The starting design is a nanobody (VHH) modelled against the short form salivary protein D7R2 from Cellia. All structures and binding outcomes here are computational estimates, and none has been measured.

Target sequence: MFKKLLLSVGLVWCLISLGQARKESTVEECEKNIGDSLKDRVCELRQYTPVSSDDMDKHMQCVLEVVGFVDGNGEVKESVLLELLQRVDSGVNHAANMKKCVTEASTSGSDKKANTFYTCFLGTSSLAGFKNAVDYNELLKAGKMQTSDPFDMNRVAALIKEIDDGLC

Starting design: QLQLVESGGGLVQAGGSLRLSCTASGSAVSMGWFRQGPGKEREFVAYIYGSVGYIYYADSVKGRFTISRDNAKNTLYLQMNSLKSEDTAVYYCAARARGSRNLSKVWGKGTRVTVSS

Predicted structure:
Amino acid sequence: MFKKLLLSVGLVWCLISLGQARKESTVEECEKNIGDSLKDRVCELRQYTPVSSDDMDKHMQCVLEVVGFVDGNGEVKESVLLELLQRVDSGVNHAANMKKCVTEASTSGSDKKANTFYTCFLGTSSLAGFKNAVDYNELLKAGKMQTSDPFDMNRVAALIKEIDDGLC
Amino acid sequence: QLQLVESGGGLVQAGGSLRLSCTASGSAVSMGWFRQGPGKEREFVAYIYGSVGYIYYADSVKGRFTISRDNAKNTLYLQMNSLKSEDTAVYYCAARARGSRNLSKVWGKGTRVTVSS
Repeated sequence: MFKKLLLSVGLVWCLISLGQARKESTVEECEKNIGDSLKDRVCELRQYTPVSSDDMDKHMQCVLEVVGFVDGNGEVKESVLLELLQRVDSGVNHAANMKKCVTEASTSGSDKKANTFYTCFLGTSSLAGFKNAVDYNELLKAGKMQTSDPFDMNRVAALIKEIDDGLC
Repeated sequence: QLQLVESGGGLVQAGGSLRLSCTASGSAVSMGWFRQGPGKEREFVAYIYGSVGYIYYADSVKGRFTISRDNAKNTLYLQMNSLKSEDTAVYYCAARARGSRNLSKVWGKGTRVTVSS
């Protein structure tokens, strides 16, 4: 009885807590829930144009959380991102760039950390690798590639172009 | 050059309806409506992307306004129902031409909507 009630109440509390956690499982779902100030700018954002606003803070938290690079508090998952960056763009000191941008984000509130990191990291020599890493994980989350499919710059670019041509 | 021509504005009593049209001179990948009320900045109203059908509304108009497009006619519509005095504004059509690097919107000259009490 108490164990069953705890599981029911705990499951409901976990679902209520997780229901306040990220519902979106794809970048498309993040885009469909984008804030008013960005609803006419989706194609601009898909070209990795940084924006400084509360709506962009929320959007980048959604996107980067969905693709697995930040947690629910906006903290960068450094080992996950670094491992992928080294696979997609091995010639860049991503660790140094990441330390710089994680430090810059650390002075921001949790709701701003993801966008602060994003904006910072796009301004580093990691730019090309980061775009490829985000694109690849977007495709994995959308089911357009599988985890057994290694990163391939041409295939990722072609599949992203297919999405962008239908939307942009 | 993509050009946009709005029509359908006018004077209407509160609670009434209007339908705005915007005809594009060429293919647009996305189109939408913005408005600028007296003493206010231009604000987003509704937007539609591509054939995939991302459709967005400002919270202030959701449930009252319906955006649609007829791709064969290159025409965008805004059906405005249950109009309020707060909806008084110049309504602008905006669009993007097809192309992954074209970030600039093209704007129409606007059509005035006045909602009287």

Numbering runs sequentially along each chain, not by an antibody scheme. The binder's Tyr49 hydrogen-bonds to the target backbone from Lys39 to Val42, where a loop enters a helix. Binder residues Phe34, Tyr47 and Lys105 surround the target's Asp40, while Tyr54 and Tyr56 lie against the target helix carrying Glu31 and Lys32.

## Candidate 1: L103D

What is the predicted binding outcome of L103D?

An improvement. Leu103, in the binder's CDR3 loop, rests against target Glu44, whereas aspartate finds no lasting partner. Binder Tyr56 gains packing against target Glu31, but the local contacts do not explain the benefit. This candidate becomes the parent, the design on which further swaps are made.

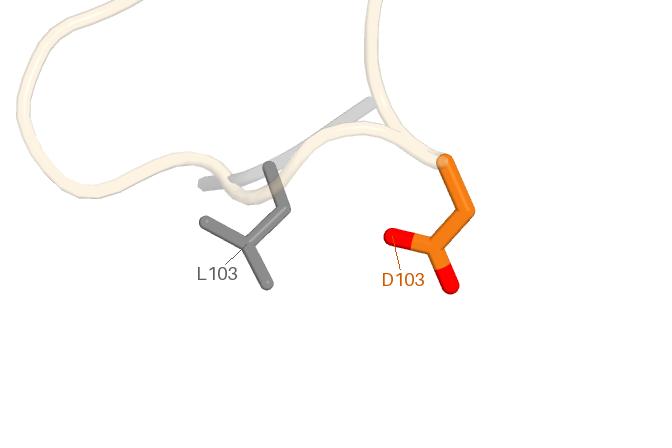
L103D, with the old binder laid onto the new pose, the old side chain gray and the new orange; target residues, otherwise blue, are too distant to be drawn. The close-ups each come from a single predicted structure, whose polar contacts are dashed; some don't hold up in repeat predictions, and the text doesn't count them.

## Candidate 2: N102P

Would N102P be expected to bind less well than the parent?

No, better. Binder Asn102 only grazes target Glu44, while proline settles against Cys43, Glu44 and Gln47 on that helix. Binder Arg96 also gains a hydrogen bond to the backbone of target Cys168. The broader CDR3 contact probably helps, and the swap is kept.

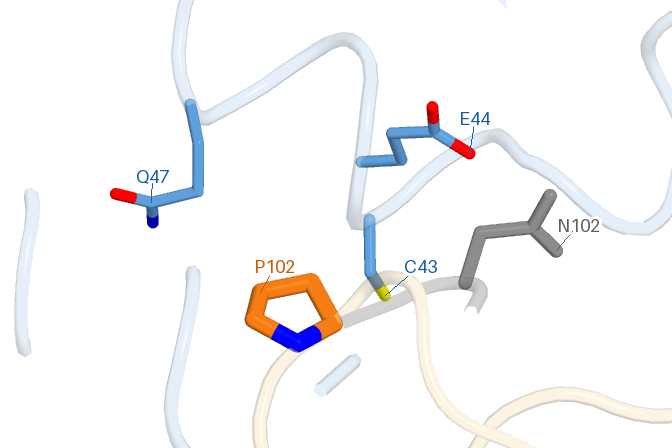
N102P beside target Cys43, Glu44 and Gln47, with the old binder laid onto the new pose.

## Candidate 3: Y56H

Is Y56H predicted to be a stronger or weaker binder than the parent?

Weaker. Histidine preserves the hydrogen bond to the target's Glu31 backbone and the packing against Lys32 and Lys39, but loses Ile34 and Val42. Giving up these hydrophobic contacts seems to outweigh a new salt bridge between binder Asp59 and target Lys39. Tyr56 stays.

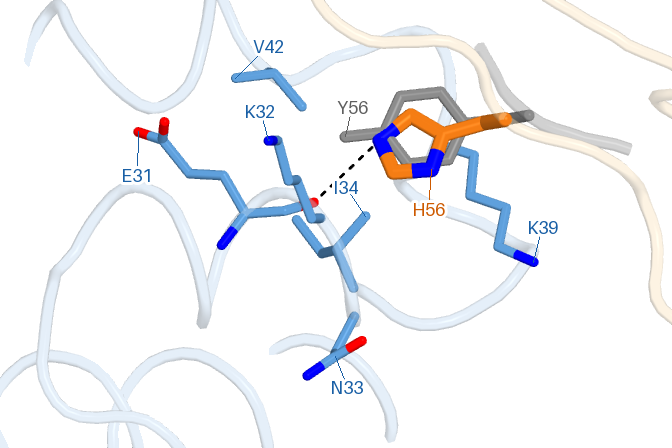
Y56H with target Glu31, Lys32, Ile34, Lys39 and Val42.

## Candidate 4: Y49V

What does Y49V do to predicted binding?

It reduces it. Tyrosine hydrogen-bonds along the target's Lys39 to Val42 backbone, whereas short, nonpolar valine touches only Leu167. The binder's Phe44 and Lys105 also lose contacts with target Asp40, suggesting a looser hold on the whole loop. The parent is unchanged.

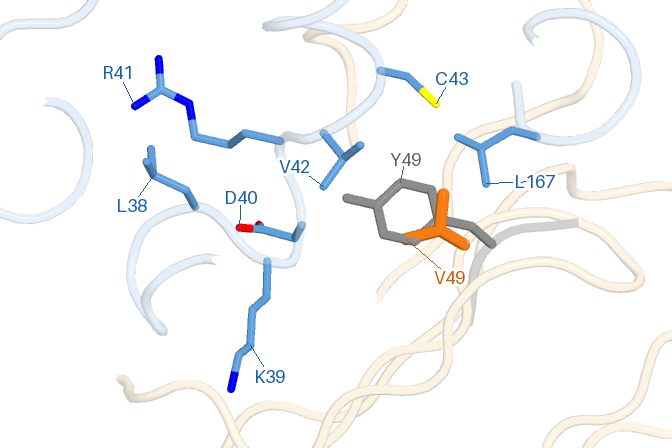
Y49V with target Leu38 through Cys43 and Leu167.

## Candidate 5: Y54N

Would Y54N be expected to bind less well than the parent?

No, about as well. Tyr54, in the binder's CDR2 loop, hydrogen-bonds to target Glu31 and also touches Glu28, Lys32, Val42 and Leu167. Asparagine retains only Leu167. A new salt bridge from binder Asp59 to target Lys39 may compensate, or the lost contacts may contribute little. The parent keeps tyrosine.

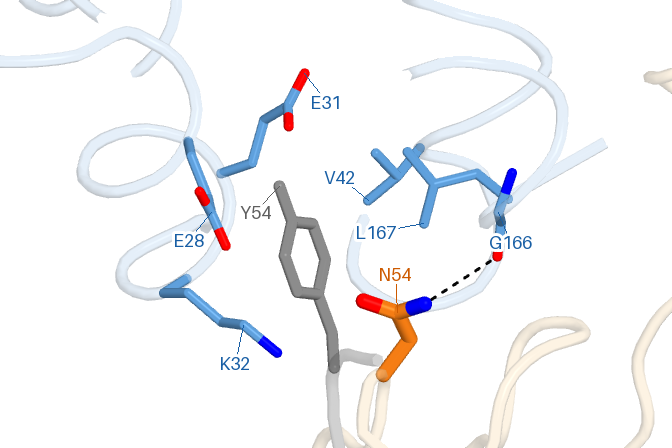
Y54N with target Glu28, Glu31, Lys32, Val42 and Leu167.

## Candidate 6: G50L

Is G50L a stronger or weaker binder in the model?

Stronger. Binder Gly50 merely brushes target Gly166 and Leu167, and leucine makes no persistent contact. Its neighbours Ser51 and Val52, however, now meet target Gly166. Binder Tyr54 moves its hydrogen bond from target Glu31 to Glu28, and binder Tyr49 leaves target Cys43. Replacing flexible glycine may favor a better-fitting CDR2 shape. The swap is carried forward.

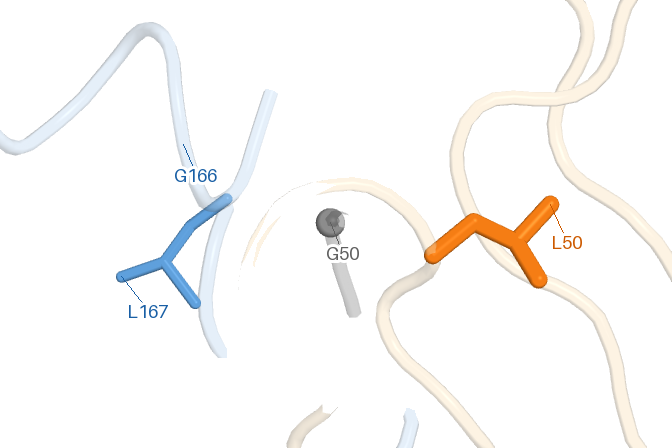
G50L with target Gly166 and Leu167.

## Candidate 7: S51N

What is the computed binding outcome of S51N?

No meaningful shift. Both side chains lie against target Gly166, and asparagine adds a hydrogen bond to the Asp165 backbone. That bond may only repay the cost of taking polar groups away from water. Ser51 remains in the parent.

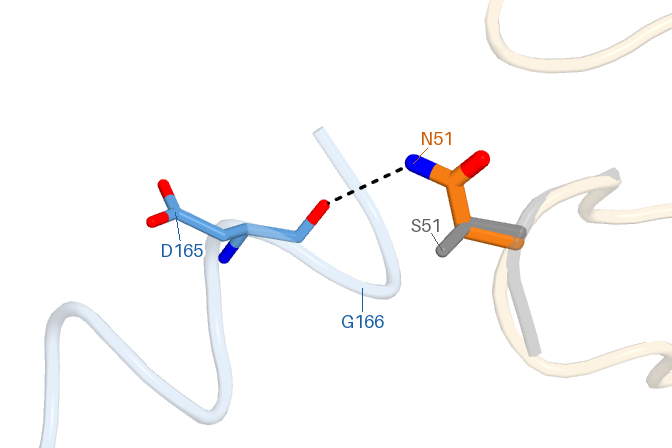
S51N with target Asp165 and Gly166.

## Candidate 8: Y47N

Would Y47N be predicted to bind less well than the parent?

No, about equally well. Asparagine at this framework position still touches target Asp40, so the aromatic ring appears dispensable. Binder Tyr54 and Lys105 lose packing against target Leu167 and Asp40, respectively, at no evident cost. The swap is not kept.

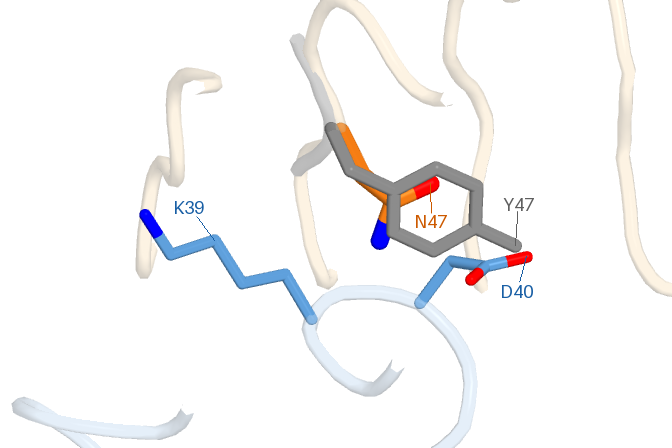
Y47N with target Lys39 and Asp40.

## Candidate 9: D103R

Is D103R expected to bind more strongly or more weakly than the parent?

Far more weakly. In the parent, Asp103 sits against the like-charged target Glu44, and arginine turns that pairing into a salt bridge, which looks favorable. Yet binder Arg96 leaves target Cys168 for the Asp40 backbone, and binder Asp59 loses its backbone hydrogen bond to target Asp36. These rearrangements may cost more than the salt bridge returns. Asp103 stays.

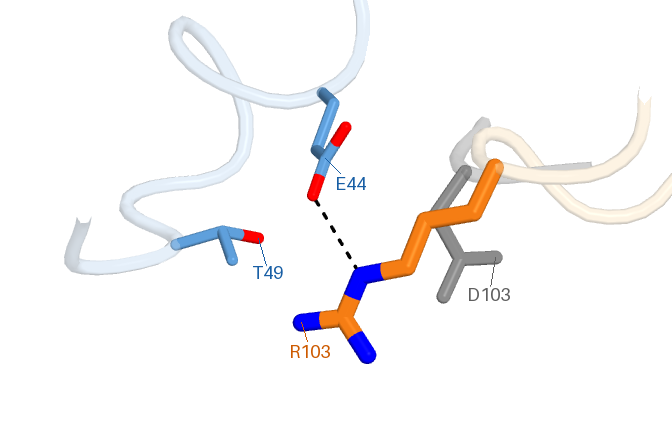
D103R with target Glu44 and Thr49.

## Candidate 10: R96S

What is the predicted effect of R96S on binding?

A reduction. The long arginine reaches from CDR3 to the target's terminal Cys168, lying against it and hydrogen-bonding to its backbone. Serine holds no contact with the target, presumably because it is too short. The parent keeps Arg96.

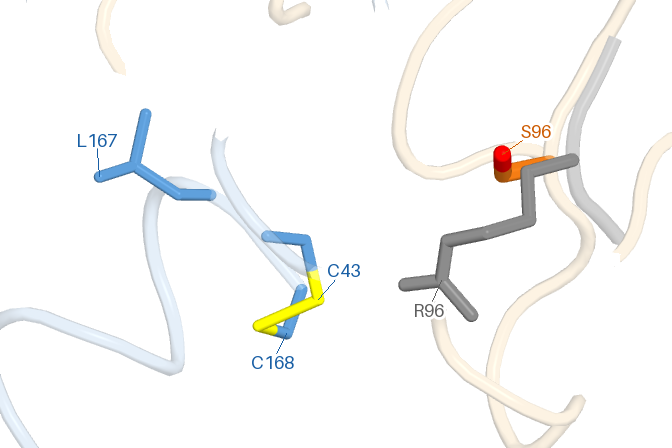
R96S with target Cys43, Leu167 and Cys168.

## Candidate 11: Y47R

Would Y47R be expected to bind less well than the parent?

Yes, far less well. Binder Tyr47 rests on target Asp40, so a positive charge might seem suitable. The candidate yields no reliable bound arrangement, however, leaving no new contacts to interpret. Since asparagine is tolerated, arginine's length or charge is a likelier cause than the missing ring. Tyr47 stays.

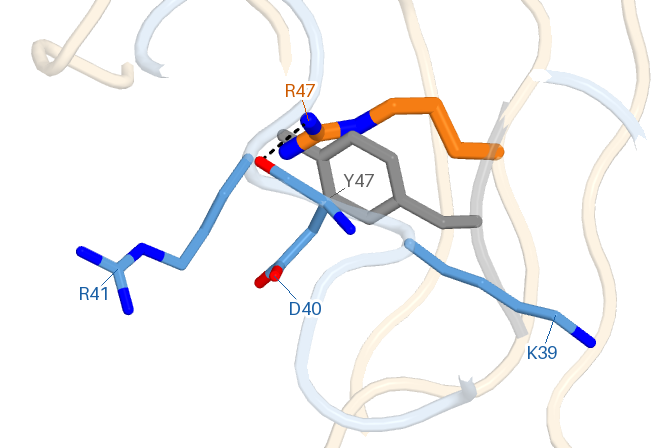
Y47R with target Lys39, Asp40 and Arg41.

## Candidate 12: P102H

Is P102H modelled as a stronger or weaker binder than the parent?

Neither, it is about on par. Histidine keeps proline's contacts with target Cys43 and Gln47 and trades Glu44 for Cys168. Covering this patch may therefore matter more than proline's rigidity. The parent retains Pro102.

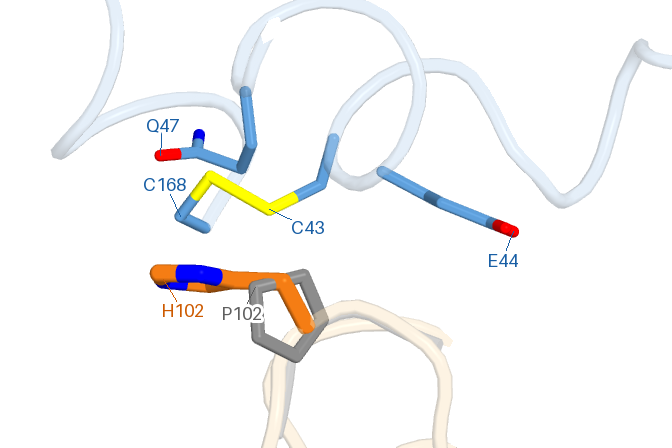
P102H with target Cys43, Glu44, Gln47 and Cys168.

## Candidate 13: Y49F

What is the predicted binding outcome of Y49F?

A large reduction. Phenylalanine lacks only tyrosine's hydroxyl and still touches target Val42 and Leu167. But the hydrogen bonds to the target backbone at Lys39, Arg41 and Val42 vanish, along with packing against Lys39 and Asp40. This points to the hydroxyl as an anchor for the loop. The swap is dropped.

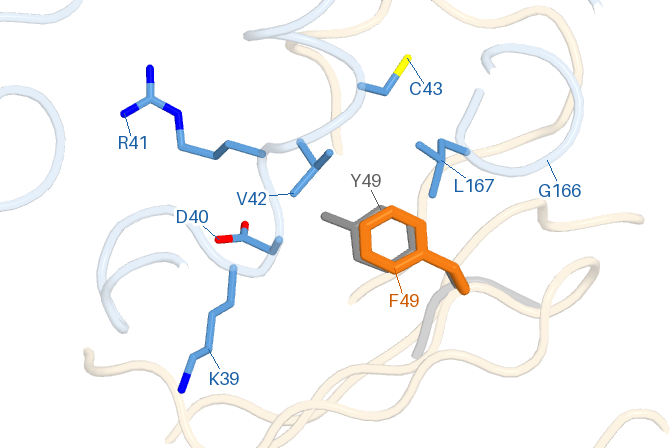
Y49F with target Lys39 through Cys43, Gly166 and Leu167.

## Candidate 14: V52N

Would V52N be expected to bind less well than the parent?

No, better. Binder Val52 simply leans on target Gly166. Asparagine keeps that contact and hydrogen-bonds to the glycine's backbone through both its side chain and its own backbone. Glycine leaves its main chain accessible, which plausibly suits a small polar partner. Although binder Tyr54 loses touch with target Leu167, this candidate becomes the parent.

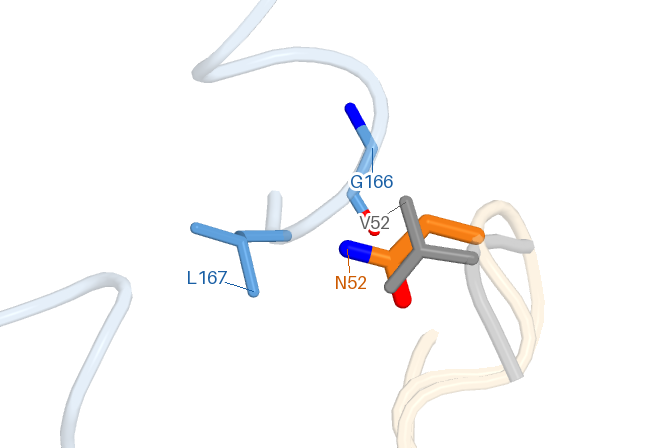
V52N with target Gly166 and Leu167.

## Candidate 15: Y49V

On this parent, is Y49V predicted to bind more strongly or more weakly?

Far more weakly. Tyrosine bonds to the target's Lys39 to Val42 backbone and lies against Asp40, Val42 and Leu167. With valine, the binder cannot be placed with confidence, which suggests that the swaps at positions 50 and 52 cannot replace this anchor. Tyr49 stays.

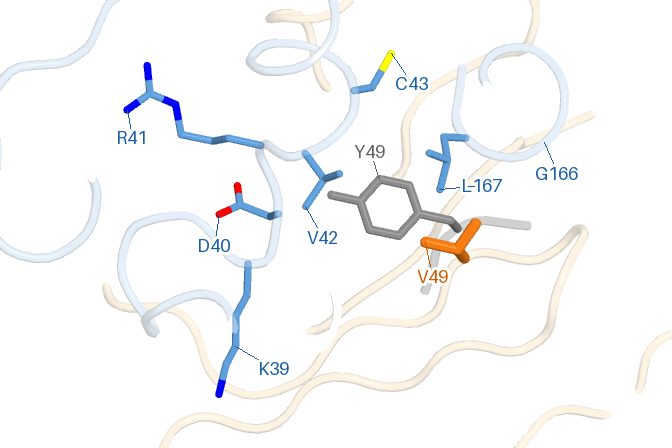
Y49V with target Lys39 through Cys43, Gly166 and Leu167.

## Candidate 16: Y49L

What does Y49L do to computed binding?

It reduces it greatly. Leucine touches only target Leu167 and cannot supply tyrosine's hydrogen bonds. The disturbance spreads: binder Asn52 loses its main-chain bond to target Gly166, binder Tyr54 its packing against target Glu28, and binder Tyr56 its bond to target Glu31. A new bond from binder Ser51 to target Gly166 apparently cannot compensate. The parent stands.

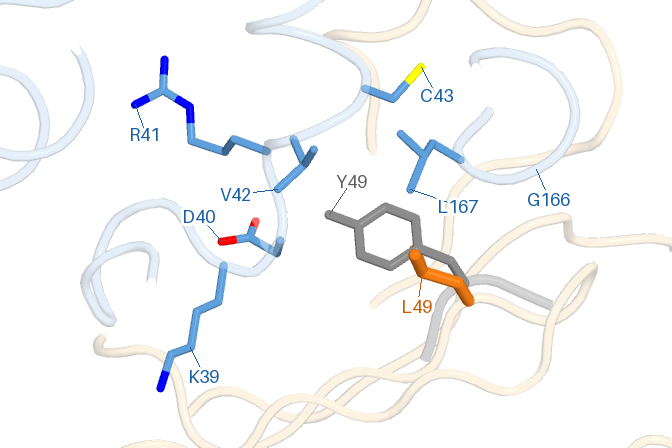
Y49L with target Lys39 through Cys43, Gly166 and Leu167.

## What the target wants

The best design is candidate 14, carrying G50L+V52N+N102P+L103D, with a confidently modelled interface and far better predicted binding than the start.

Final design: QLQLVESGGGLVQAGGSLRLSCTASGSAVSMGWFRQGPGKEREFVAYIYLSNGYIYYADSVKGRFTISRDNAKNTLYLQMNSLKSEDTAVYYCAARARGSRPDSKVWGKGTRVTVSS

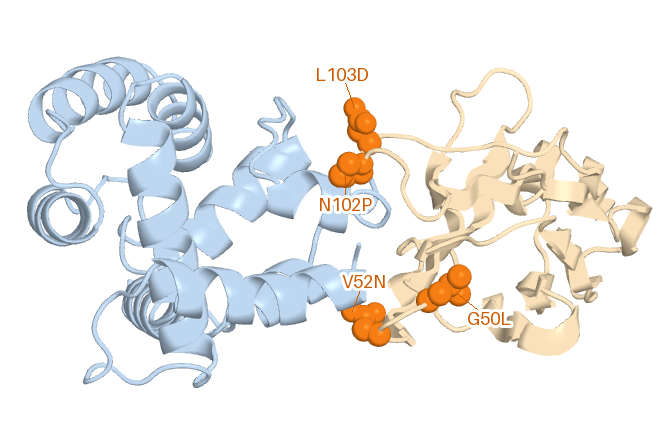
The final complex, with the target pale blue, the binder pale orange and side chains that differ from the start as orange spheres.

The predictions favor a binder that hydrogen-bonds to the target's backbone at Lys39 to Val42 and at the C-terminus. Above all, they favor tyrosine at binder position 49, where phenylalanine, leucine and valine all fall short. They also favor Tyr56 for its reach to target Ile34, a long donor such as Arg96 for target Cys168, and a small polar Asn52 against target Gly166. Proline or histidine at position 102 covers the target helix at Cys43 and Gln47, while leucine at 50 and aspartate at 103 seem to help indirectly.

Binder positions 47, 51 and 54 each accept asparagine with little predicted change. The predictions disfavor losing the Tyr49 hydroxyl, shortening the side chain at 56 or 96, and placing arginine at 47 or 103, however inviting the target's nearby acidic residues look.